Biochemist: A tryptophan on a strand, flanked by helices, marks the site on our target, ribonuclease H from Candidatus Marinimicrobia. The target sequence is: MKTIYTDGSCKGNPGPGGWAVVMIDDSQTLQKYGGFDPDTTNNRMEISAAIAALKLLDRNESATIFTDSEYVKLGITQWLKNWKMKGWKTANKKSVKNQDLWQALDELNHSGIIWKYVAGHSGNDYNELCDQIAKGMIDAQGLGTDLLK

The starting binder is an antibody Fv, its heavy chain (HC) and light chain (LC) each numbered sequentially: VH: EVQLQESGPSLVKPSQTLSLTCSVTGDSLFFDVWSWIRKFPGNKLEYMGYINFEGIAYYHPSLKSRISITRDTSKNQYYLQLNSVTTEDTATYYCASIASDVWGAGTTVTVSS VL: DIVLTQSPATLSVTPGDSVSLSCRASQSVSSFLHWYQQKSHESPRLLIKYATERLSGIPSRFSGSGSGTDFTLSINSVETEDFGMYFCQQAKSLPFTFGGGTKLEIK

Modelled complex:
Amino acid sequence: MKTIYTDGSCKGNPGPGGWAVVMIDDSQTLQKYGGFDPDTTNNRMEISAAIAALKLLDRNESATIFTDSEYVKLGITQWLKNWKMKGWKTANKKSVKNQDLWQALDELNHSGIIWKYVAGHSGNDYNELCDQIAKGMIDAQGLGTDLLK
Amino acid sequence: EVQLQESGPSLVKPSQTLSLTCSVTGDSLFFDVWSWIRKFPGNKLEYMGYINFEGIAYYHPSLKSRISITRDTSKNQYYLQLNSVTTEDTATYYCASIASDVWGAGTTVTVSS
Amino acid sequence: DIVLTQSPATLSVTPGDSVSLSCRASQSVSSFLHWYQQKSHESPRLLIKYATERLSGIPSRFSGSGSGTDFTLSINSVETEDFGMYFCQQAKSLPFTFGGGTKLEIK
Repeated sequence: MKTIYTDGSCKGNPGPGGWAVVMIDDSQTLQKYGGFDPDTTNNRMEISAAIAALKLLDRNESATIFTDSEYVKLGITQWLKNWKMKGWKTANKKSVKNQDLWQALDELNHSGIIWKYVAGHSGNDYNELCDQIAKGMIDAQGLGTDLLK
Repeated sequence: EVQLQESGPSLVKPSQTLSLTCSVTGDSLFFDVWSWIRKFPGNKLEYMGYINFEGIAYYHPSLKSRISITRDTSKNQYYLQLNSVTTEDTATYYCASIASDVWGAGTTVTVSS
Repeated sequence: DIVLTQSPATLSVTPGDSVSLSCRASQSVSSFLHWYQQKSHESPRLLIKYATERLSGIPSRFSGSGSGTDFTLSINSVETEDFGMYFCQQAKSLPFTFGGGTKLEIK
């Protein structure tokens, strides 16, 4: 079973942002991924990191995915169900914030995914590596860097 | 290295649709974001829009009613479609990485009857 | 839209001269400003990102400074390969916009 760490970062909010994924496969091989968005928010980059993690998996593949974003965890575990039942509208009949990304995540998510929270700056080496990659993606503006090697 | 190449017609008639392809080759990242930028006669540059790895596009507001940016990830190709062109759309069209540190060679499109 | 005004429009110099190119934004873009070079018959080339950060492979004679609304690209001891167009671009808010350019030409 793969273990995946995710993180998002934004320089300004809104502003240029980056995301990171660190994946540890069954053989304990570490793989690094990252991306850049030129105009985004911290919360959007956290969702994008989660989407990227899901896209790395085969369609029905089980995995544990860590995030340090309470926003992502609560969206996945508590809010998505209600949003889908209410046609993606808030109580005031407005569109759900970041609906575009939440819909993309929902299409990829499945019951074989275990979502876990890791506290930011908790000393977890993989979460700290994701933080470094996400910030490095902003500096590199998303093109392949030594950070991913 | 990543390389970009634009392709498409060099001449389009007014009111028709301009369709361009950006082909990406080399060591591109799995989650790349690609943009379209054009340069008018007189050296004016306009950022037309981009498409991210989730397939979500952003468009310049002045173009939003007639622009479409799409992709085919299996071909590693990105597409620009601009409807209802006028002579004001005459420009050199570039695709570029979102960081704009890699650009295609550009393709000049003339809109003329 | 954030308007970027570049000055001068044309700058005529002799190789070896040091020059400064100005970019002024109609509202604050913080540090989210990039500088490009475009030589004749070539695509634009990113020189400086985030106002001050020189890309790998860009000669050290290029430097960027400024924040907020006023930005400068400096070229110390211009070389013959430096002649061409220079553009600034803001990346603070959509739509991203470019300045009108400064042409650096041989005197």

Structural biologist: The structures are predicted, and every verdict on binding is computed from their interfaces rather than measured. Each mutant is compared with its parent, the best design so far.

Biochemist: What does HC Ser97His do in CDR-H3?

Structural biologist: It is predicted to bind far worse. Serine makes no consistent target contact, yet with histidine the complex cannot be placed reliably. Contacts don't explain this; the loop may lack room for a ring.

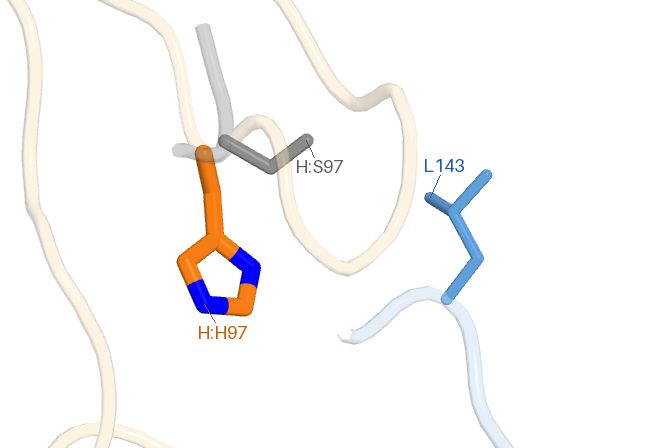
HC Ser97His near target Leu143, with the old side chain gray, the new one orange and the target blue. Dashes in these pictures mark polar contacts in a single prediction; the description keeps to bonds found in a majority of the models.

Biochemist: And HC Val33Ser, in CDR-H1?

Structural biologist: A large predicted loss. Valine only grazes target Phe36, but the mutant has no dependable binding mode. Perhaps the nonpolar branch supports neighboring loops.

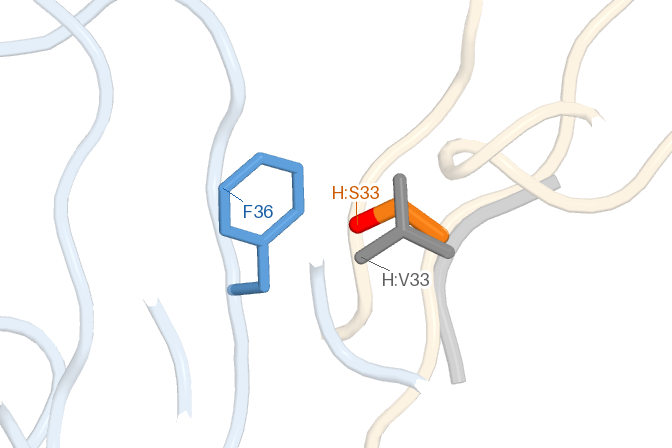
HC Val33Ser beside target Phe36.

Biochemist: What about HC Ile56Ser, in CDR-H2?

Structural biologist: It ranks far lower. Isoleucine rests against target Asp100 and Leu101 on a helix, whereas serine leaves the docking uncertain. It is probably too small and polar to cover that surface.

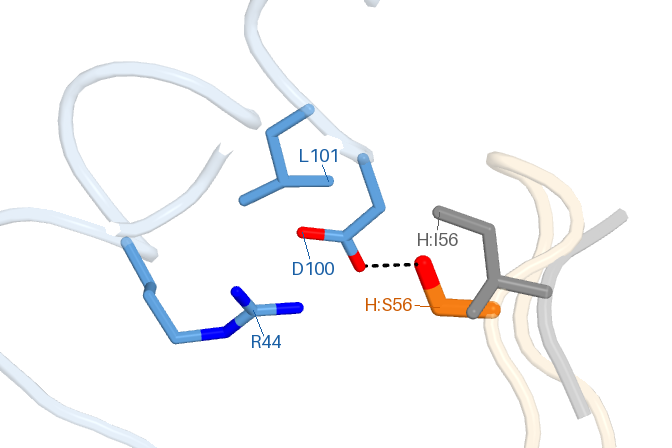
HC Ile56Ser with target Arg44, Asp100 and Leu101.

Biochemist: And HC Glu54Ile, in the same loop?

Structural biologist: Predicted affinity is higher, and this becomes the parent. Glutamate hydrogen-bonds to target Ser48 and touches Ile51 and Leu101. Isoleucine gives up that bond and packs against Ser48 and Ile51, while HC Phe53 loses target Ile51. I infer that this largely nonpolar patch prefers hydrocarbon to a charge that must shed water.

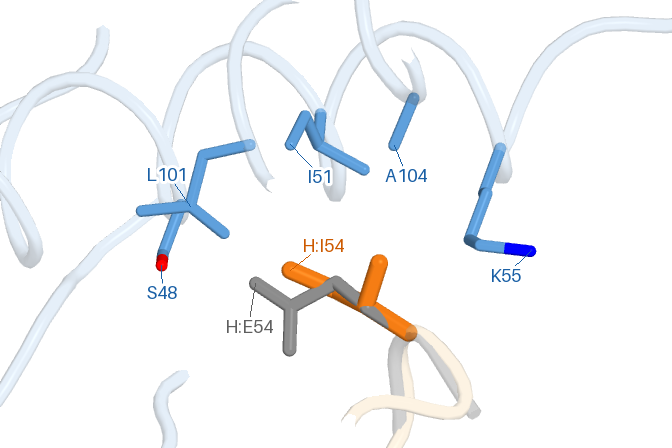
HC Glu54Ile with target Ser48, Ile51 and Leu101.

Biochemist: How does HC Ile54Asn compare?

Structural biologist: It is expected to be a much weaker binder. The packing against target Ser48 and Ile51 gives way to an uncertain complex. Asparagine is polar and shorter than glutamate, so it may offer less nonpolar surface than either predecessor.

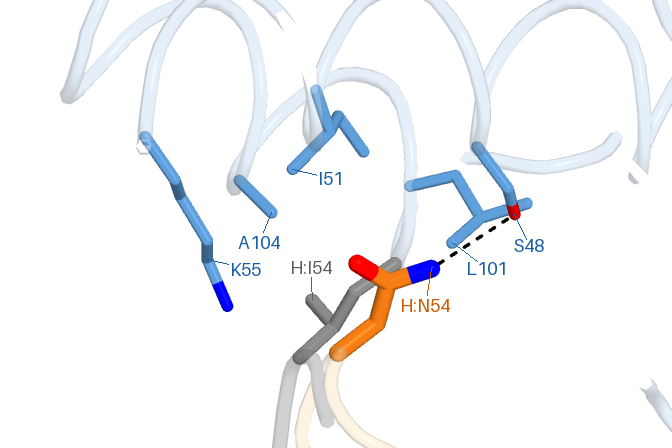
HC Ile54Asn with target Ser48, Ile51 and Leu101.

Biochemist: What about HC Phe31Arg together with LC Phe96Val?

Structural biologist: The pair ranks far lower. In CDR-H1, HC Phe31 lies against target Trp19, Tyr33, Ala52 and Leu56; in CDR-L3, LC Phe96 meets target Pro38 and Asp39. No trustworthy pose emerges without these rings, and either replacement could be responsible.

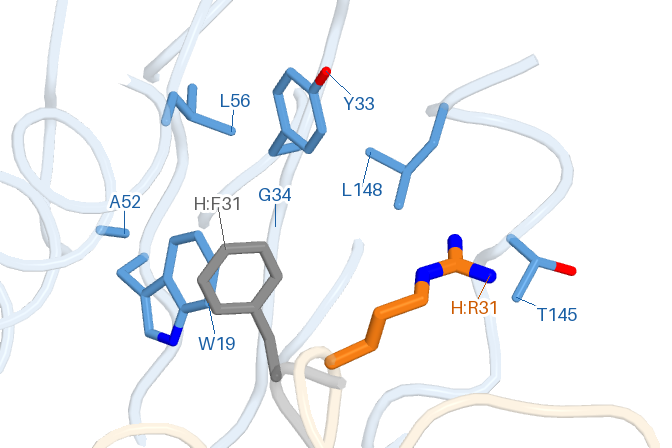
HC Phe31Arg with target Trp19, Tyr33, Ala52 and Leu56.

Biochemist: And HC Phe53Ile, in CDR-H2?

Structural biologist: Predicted affinity is much lower. Phenylalanine spans target Trp19 and the helix bearing Ser48, Ala52 and Lys55, while the mutant finds no convincing placement. A shorter, branched side chain probably cannot bridge them.

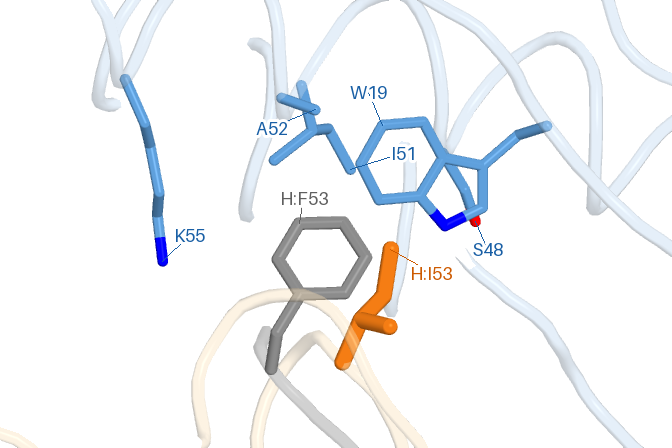
HC Phe53Ile with target Trp19, Ser48, Ala52 and Lys55.

Biochemist: What happens with HC Phe31Lys plus LC Leu55Met?

Structural biologist: That mutant is predicted to bind far worse. Lysine keeps none of the ring's contacts with target Trp19, Tyr33, Ala52 and Leu56, although HC Phe30 picks up Leu56. In CDR-L2, methionine loses leucine's faint touch on target Leu143. I suspect the charge at a hydrophobic patch, but neither replacement is isolated.

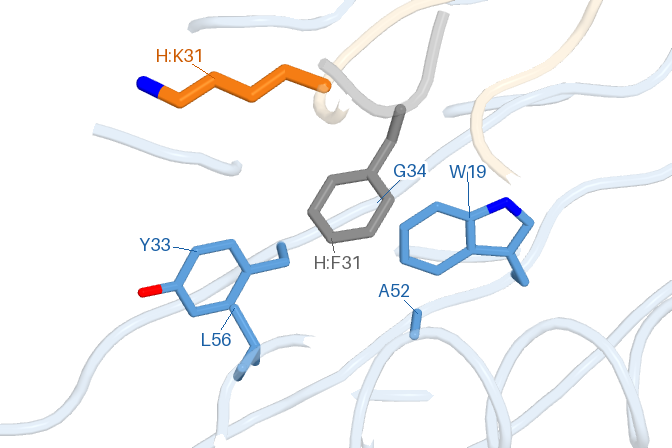
HC Phe31Lys with target Trp19, Tyr33, Ala52 and Leu56.

Biochemist: And LC Tyr50Val, in CDR-L2?

Structural biologist: A predicted gain, so it is carried forward. Tyrosine hydrogen-bonds to the backbone of target Ile138 and touches Asp139 and Gln141; valine sits against Ala140 and Gln141. LC Phe32 now reaches target Gln141, LC His34 meets target Leu143, and HC Ala99 forms a backbone hydrogen bond with target Gly144. Meanwhile HC Val33, Phe53 and Ile98 release target Pro38, Ser48 and Phe36, respectively. The smaller side chain seems to let this target segment settle closer.

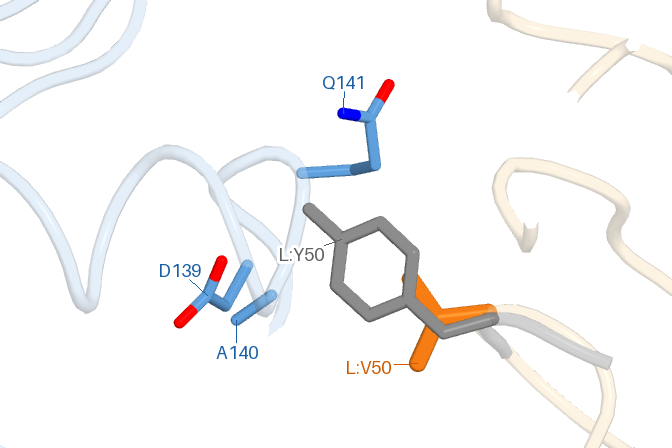
LC Tyr50Val with target Asp139, Ala140 and Gln141, the old binder superimposed on the new pose.

Biochemist: What does HC Phe53Ile do in this parent?

Structural biologist: It again ranks far lower. Isoleucine keeps target Trp19 but loses Ala52 and Lys55, and HC Ile54 slips off target Ser48. That supports the idea that the ring bridges strand and helix.

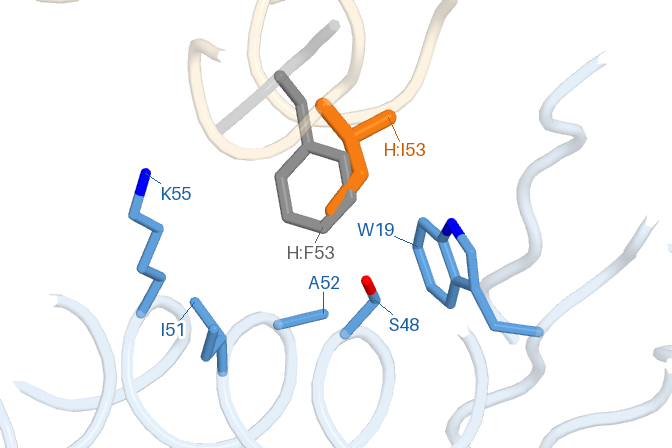
HC Phe53Ile with target Trp19, Ser48, Ala52 and Lys55.

Biochemist: And its CDR-H2 neighbor, HC Asn52Arg?

Structural biologist: The predicted loss is large. Asparagine just brushes target Asp37, and with arginine the binding mode is unresolved. Despite the nearby acid, there may be no space for so long a side chain.

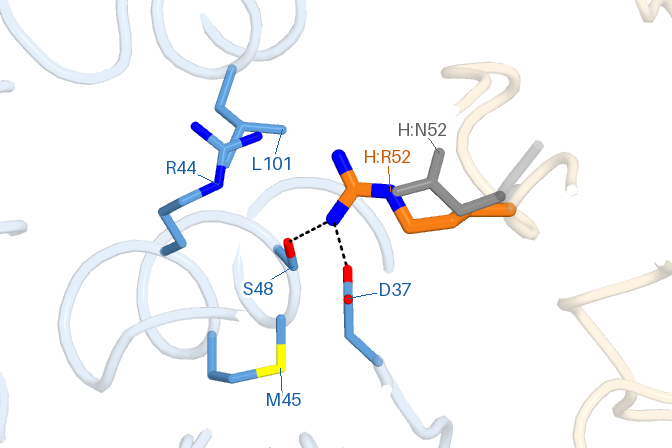
HC Asn52Arg with target Asp37, Arg44 and Met45.

Biochemist: How about HC Ile54Val?

Structural biologist: Predicted affinity is about unchanged, so the parent stays. Valine retains target Ile51 and Leu101, while HC Phe53 takes over target Ser48 and HC Ala99 loses its backbone bond. Either branched hydrocarbon appears to suit this patch.

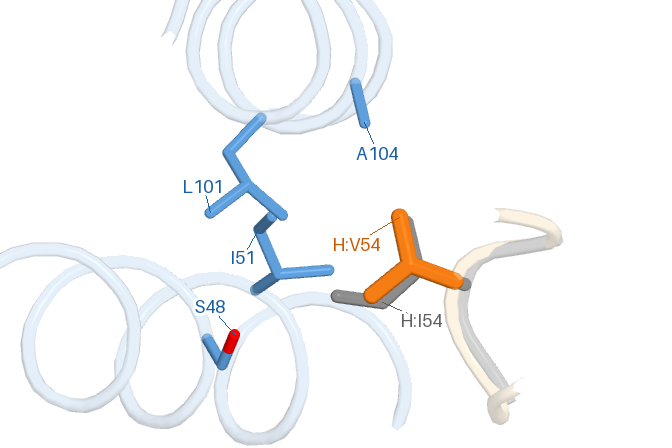
HC Ile54Val with target Ser48, Ile51 and Leu101.

Biochemist: And HC Leu29Pro, in CDR-H1?

Structural biologist: It ranks about level and is not kept. Neither residue steadily engages the target. HC Phe30 gains target Leu56, and HC Tyr50 and Asn52 engage target Asp37, but LC His34 and Val50 lose target Leu143 and Ala140, respectively. These shifts may cancel.

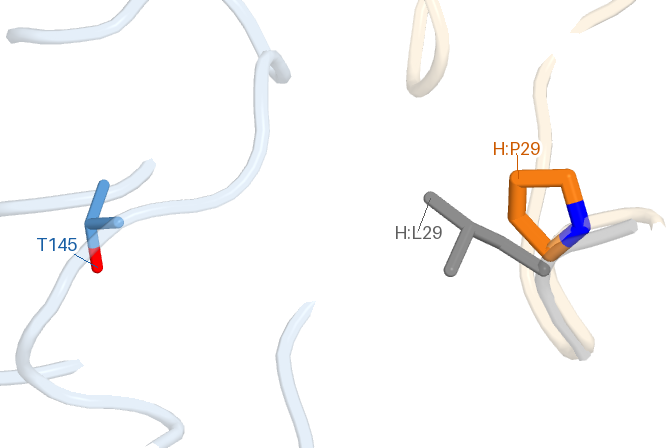
HC Leu29Pro near target Thr145.

Biochemist: What about HC Asp101Asn with LC Lys49Phe?

Structural biologist: This is expected to be a stronger binder, and both replacements pass into the parent. In CDR-H3, aspartate only skims target Leu143, whereas asparagine packs against it. In the LC framework, lysine touches that leucine and hydrogen-bonds to its backbone; phenylalanine drops the bond but covers target Ala140 too. HC Ala99 loses its backbone bond, and LC His34 leaves target Leu143. Uncharged neighbors plausibly suit the leucine, though I can't credit either replacement alone.

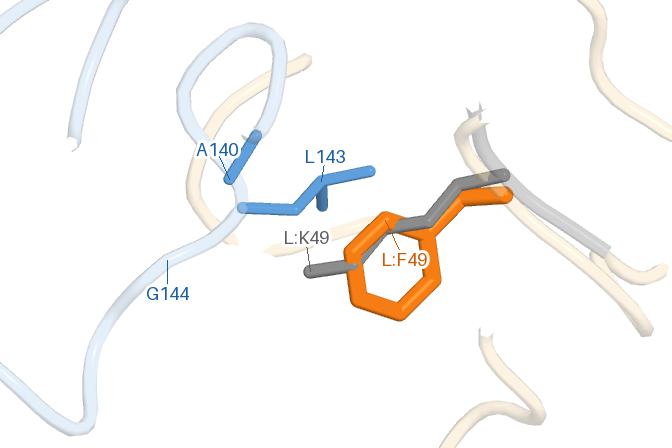
LC Lys49Phe with target Ala140, Leu143 and Gly144.

Biochemist: And HC Phe30Tyr with LC Phe96Pro?

Structural biologist: Together they are predicted to bind worse. HC Phe30 leans on target Lys55 and LC Phe96 on target Pro38, and neither successor holds a contact. HC Tyr50 gains a hydrogen bond to the backbone of target Asp39, and LC Phe32 reaches target Ile138, apparently without compensating. Each replacement's share is unknown.

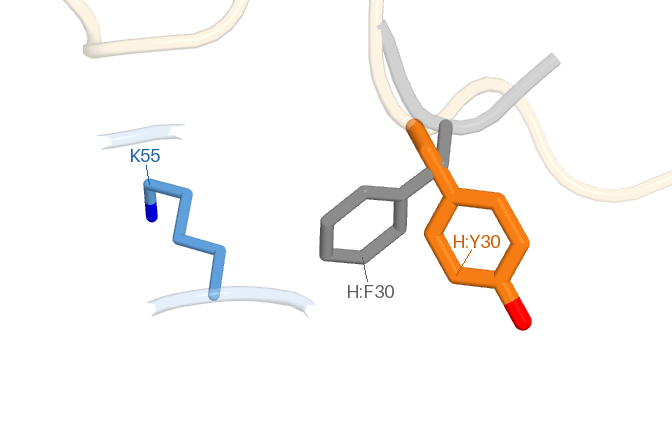
HC Phe30Tyr beside target Lys55.

Biochemist: What does HC Ser100Gly do in CDR-H3?

Structural biologist: It ranks higher and is kept. Neither residue has a lasting target contact, but adjacent HC Ala99 now rests on target Leu143. Glycine's backbone freedom may let the loop fit more closely.

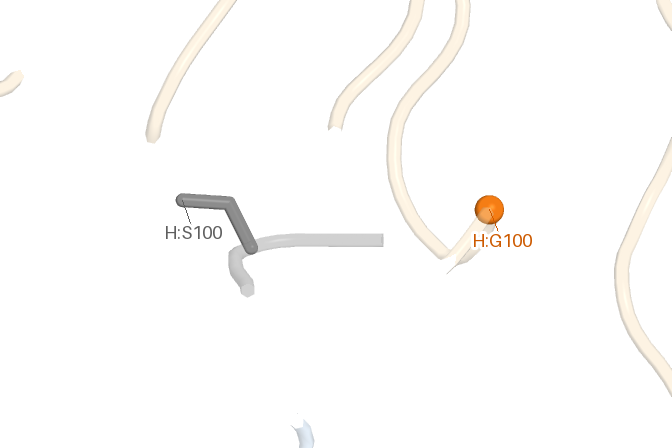
HC Ser100Gly, the old binder superimposed on the new pose, with no target residue near enough to draw.

Biochemist: Which design is best overall?

Structural biologist: The one carrying HC Glu54Ile, Ser100Gly and Asp101Asn with LC Lys49Phe and Tyr50Val. It is predicted to bind far better than the start, with a confidently modelled interface: VH: EVQLQESGPSLVKPSQTLSLTCSVTGDSLFFDVWSWIRKFPGNKLEYMGYINFIGIAYYHPSLKSRISITRDTSKNQYYLQLNSVTTEDTATYYCASIAGNVWGAGTTVTVSS VL: DIVLTQSPATLSVTPGDSVSLSCRASQSVSSFLHWYQQKSHESPRLLIFVATERLSGIPSRFSGSGSGTDFTLSINSVETEDFGMYFCQQAKSLPFTFGGGTKLEIK

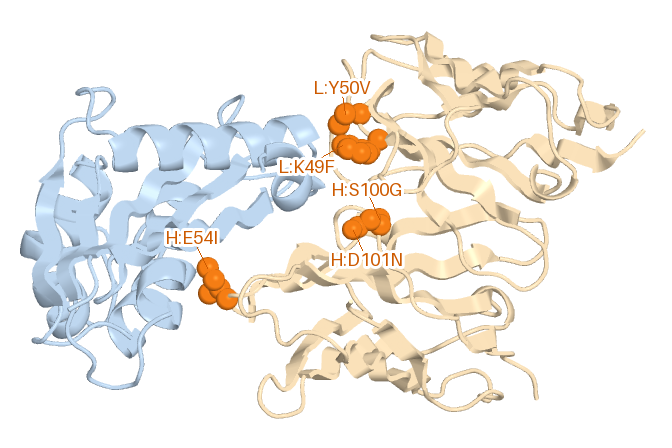
The final complex, with the target pale blue, the binder pale orange and side chains that differ from the start as orange spheres.

Biochemist: So what does this target want from a binder?

Structural biologist: The predictions favor nonpolar packing, even at the cost of a hydrogen bond. Around target Trp19, they favor an aromatic ring at HC 53 and probably at HC 31. Along the helices bearing target Ile51 and Leu101, they favor isoleucine or valine at HC 54 and isoleucine at HC 56. Target Pro38 stays covered by HC Tyr50 and Ile98 and by LC Leu94 and Phe96.

For the target stretch from Ala140 to Leu143, they favor a compact valine at LC 50 and the uncharged pairing of LC Phe49 with HC Asn101, with glycine at HC 100 nearby. They disfavor small polar residues at HC 33, 54 and 56, bulky replacements for HC Asn52 and Ser97 and, judging only from paired replacements, a positive charge at HC 31 or removal of the ring at LC 96.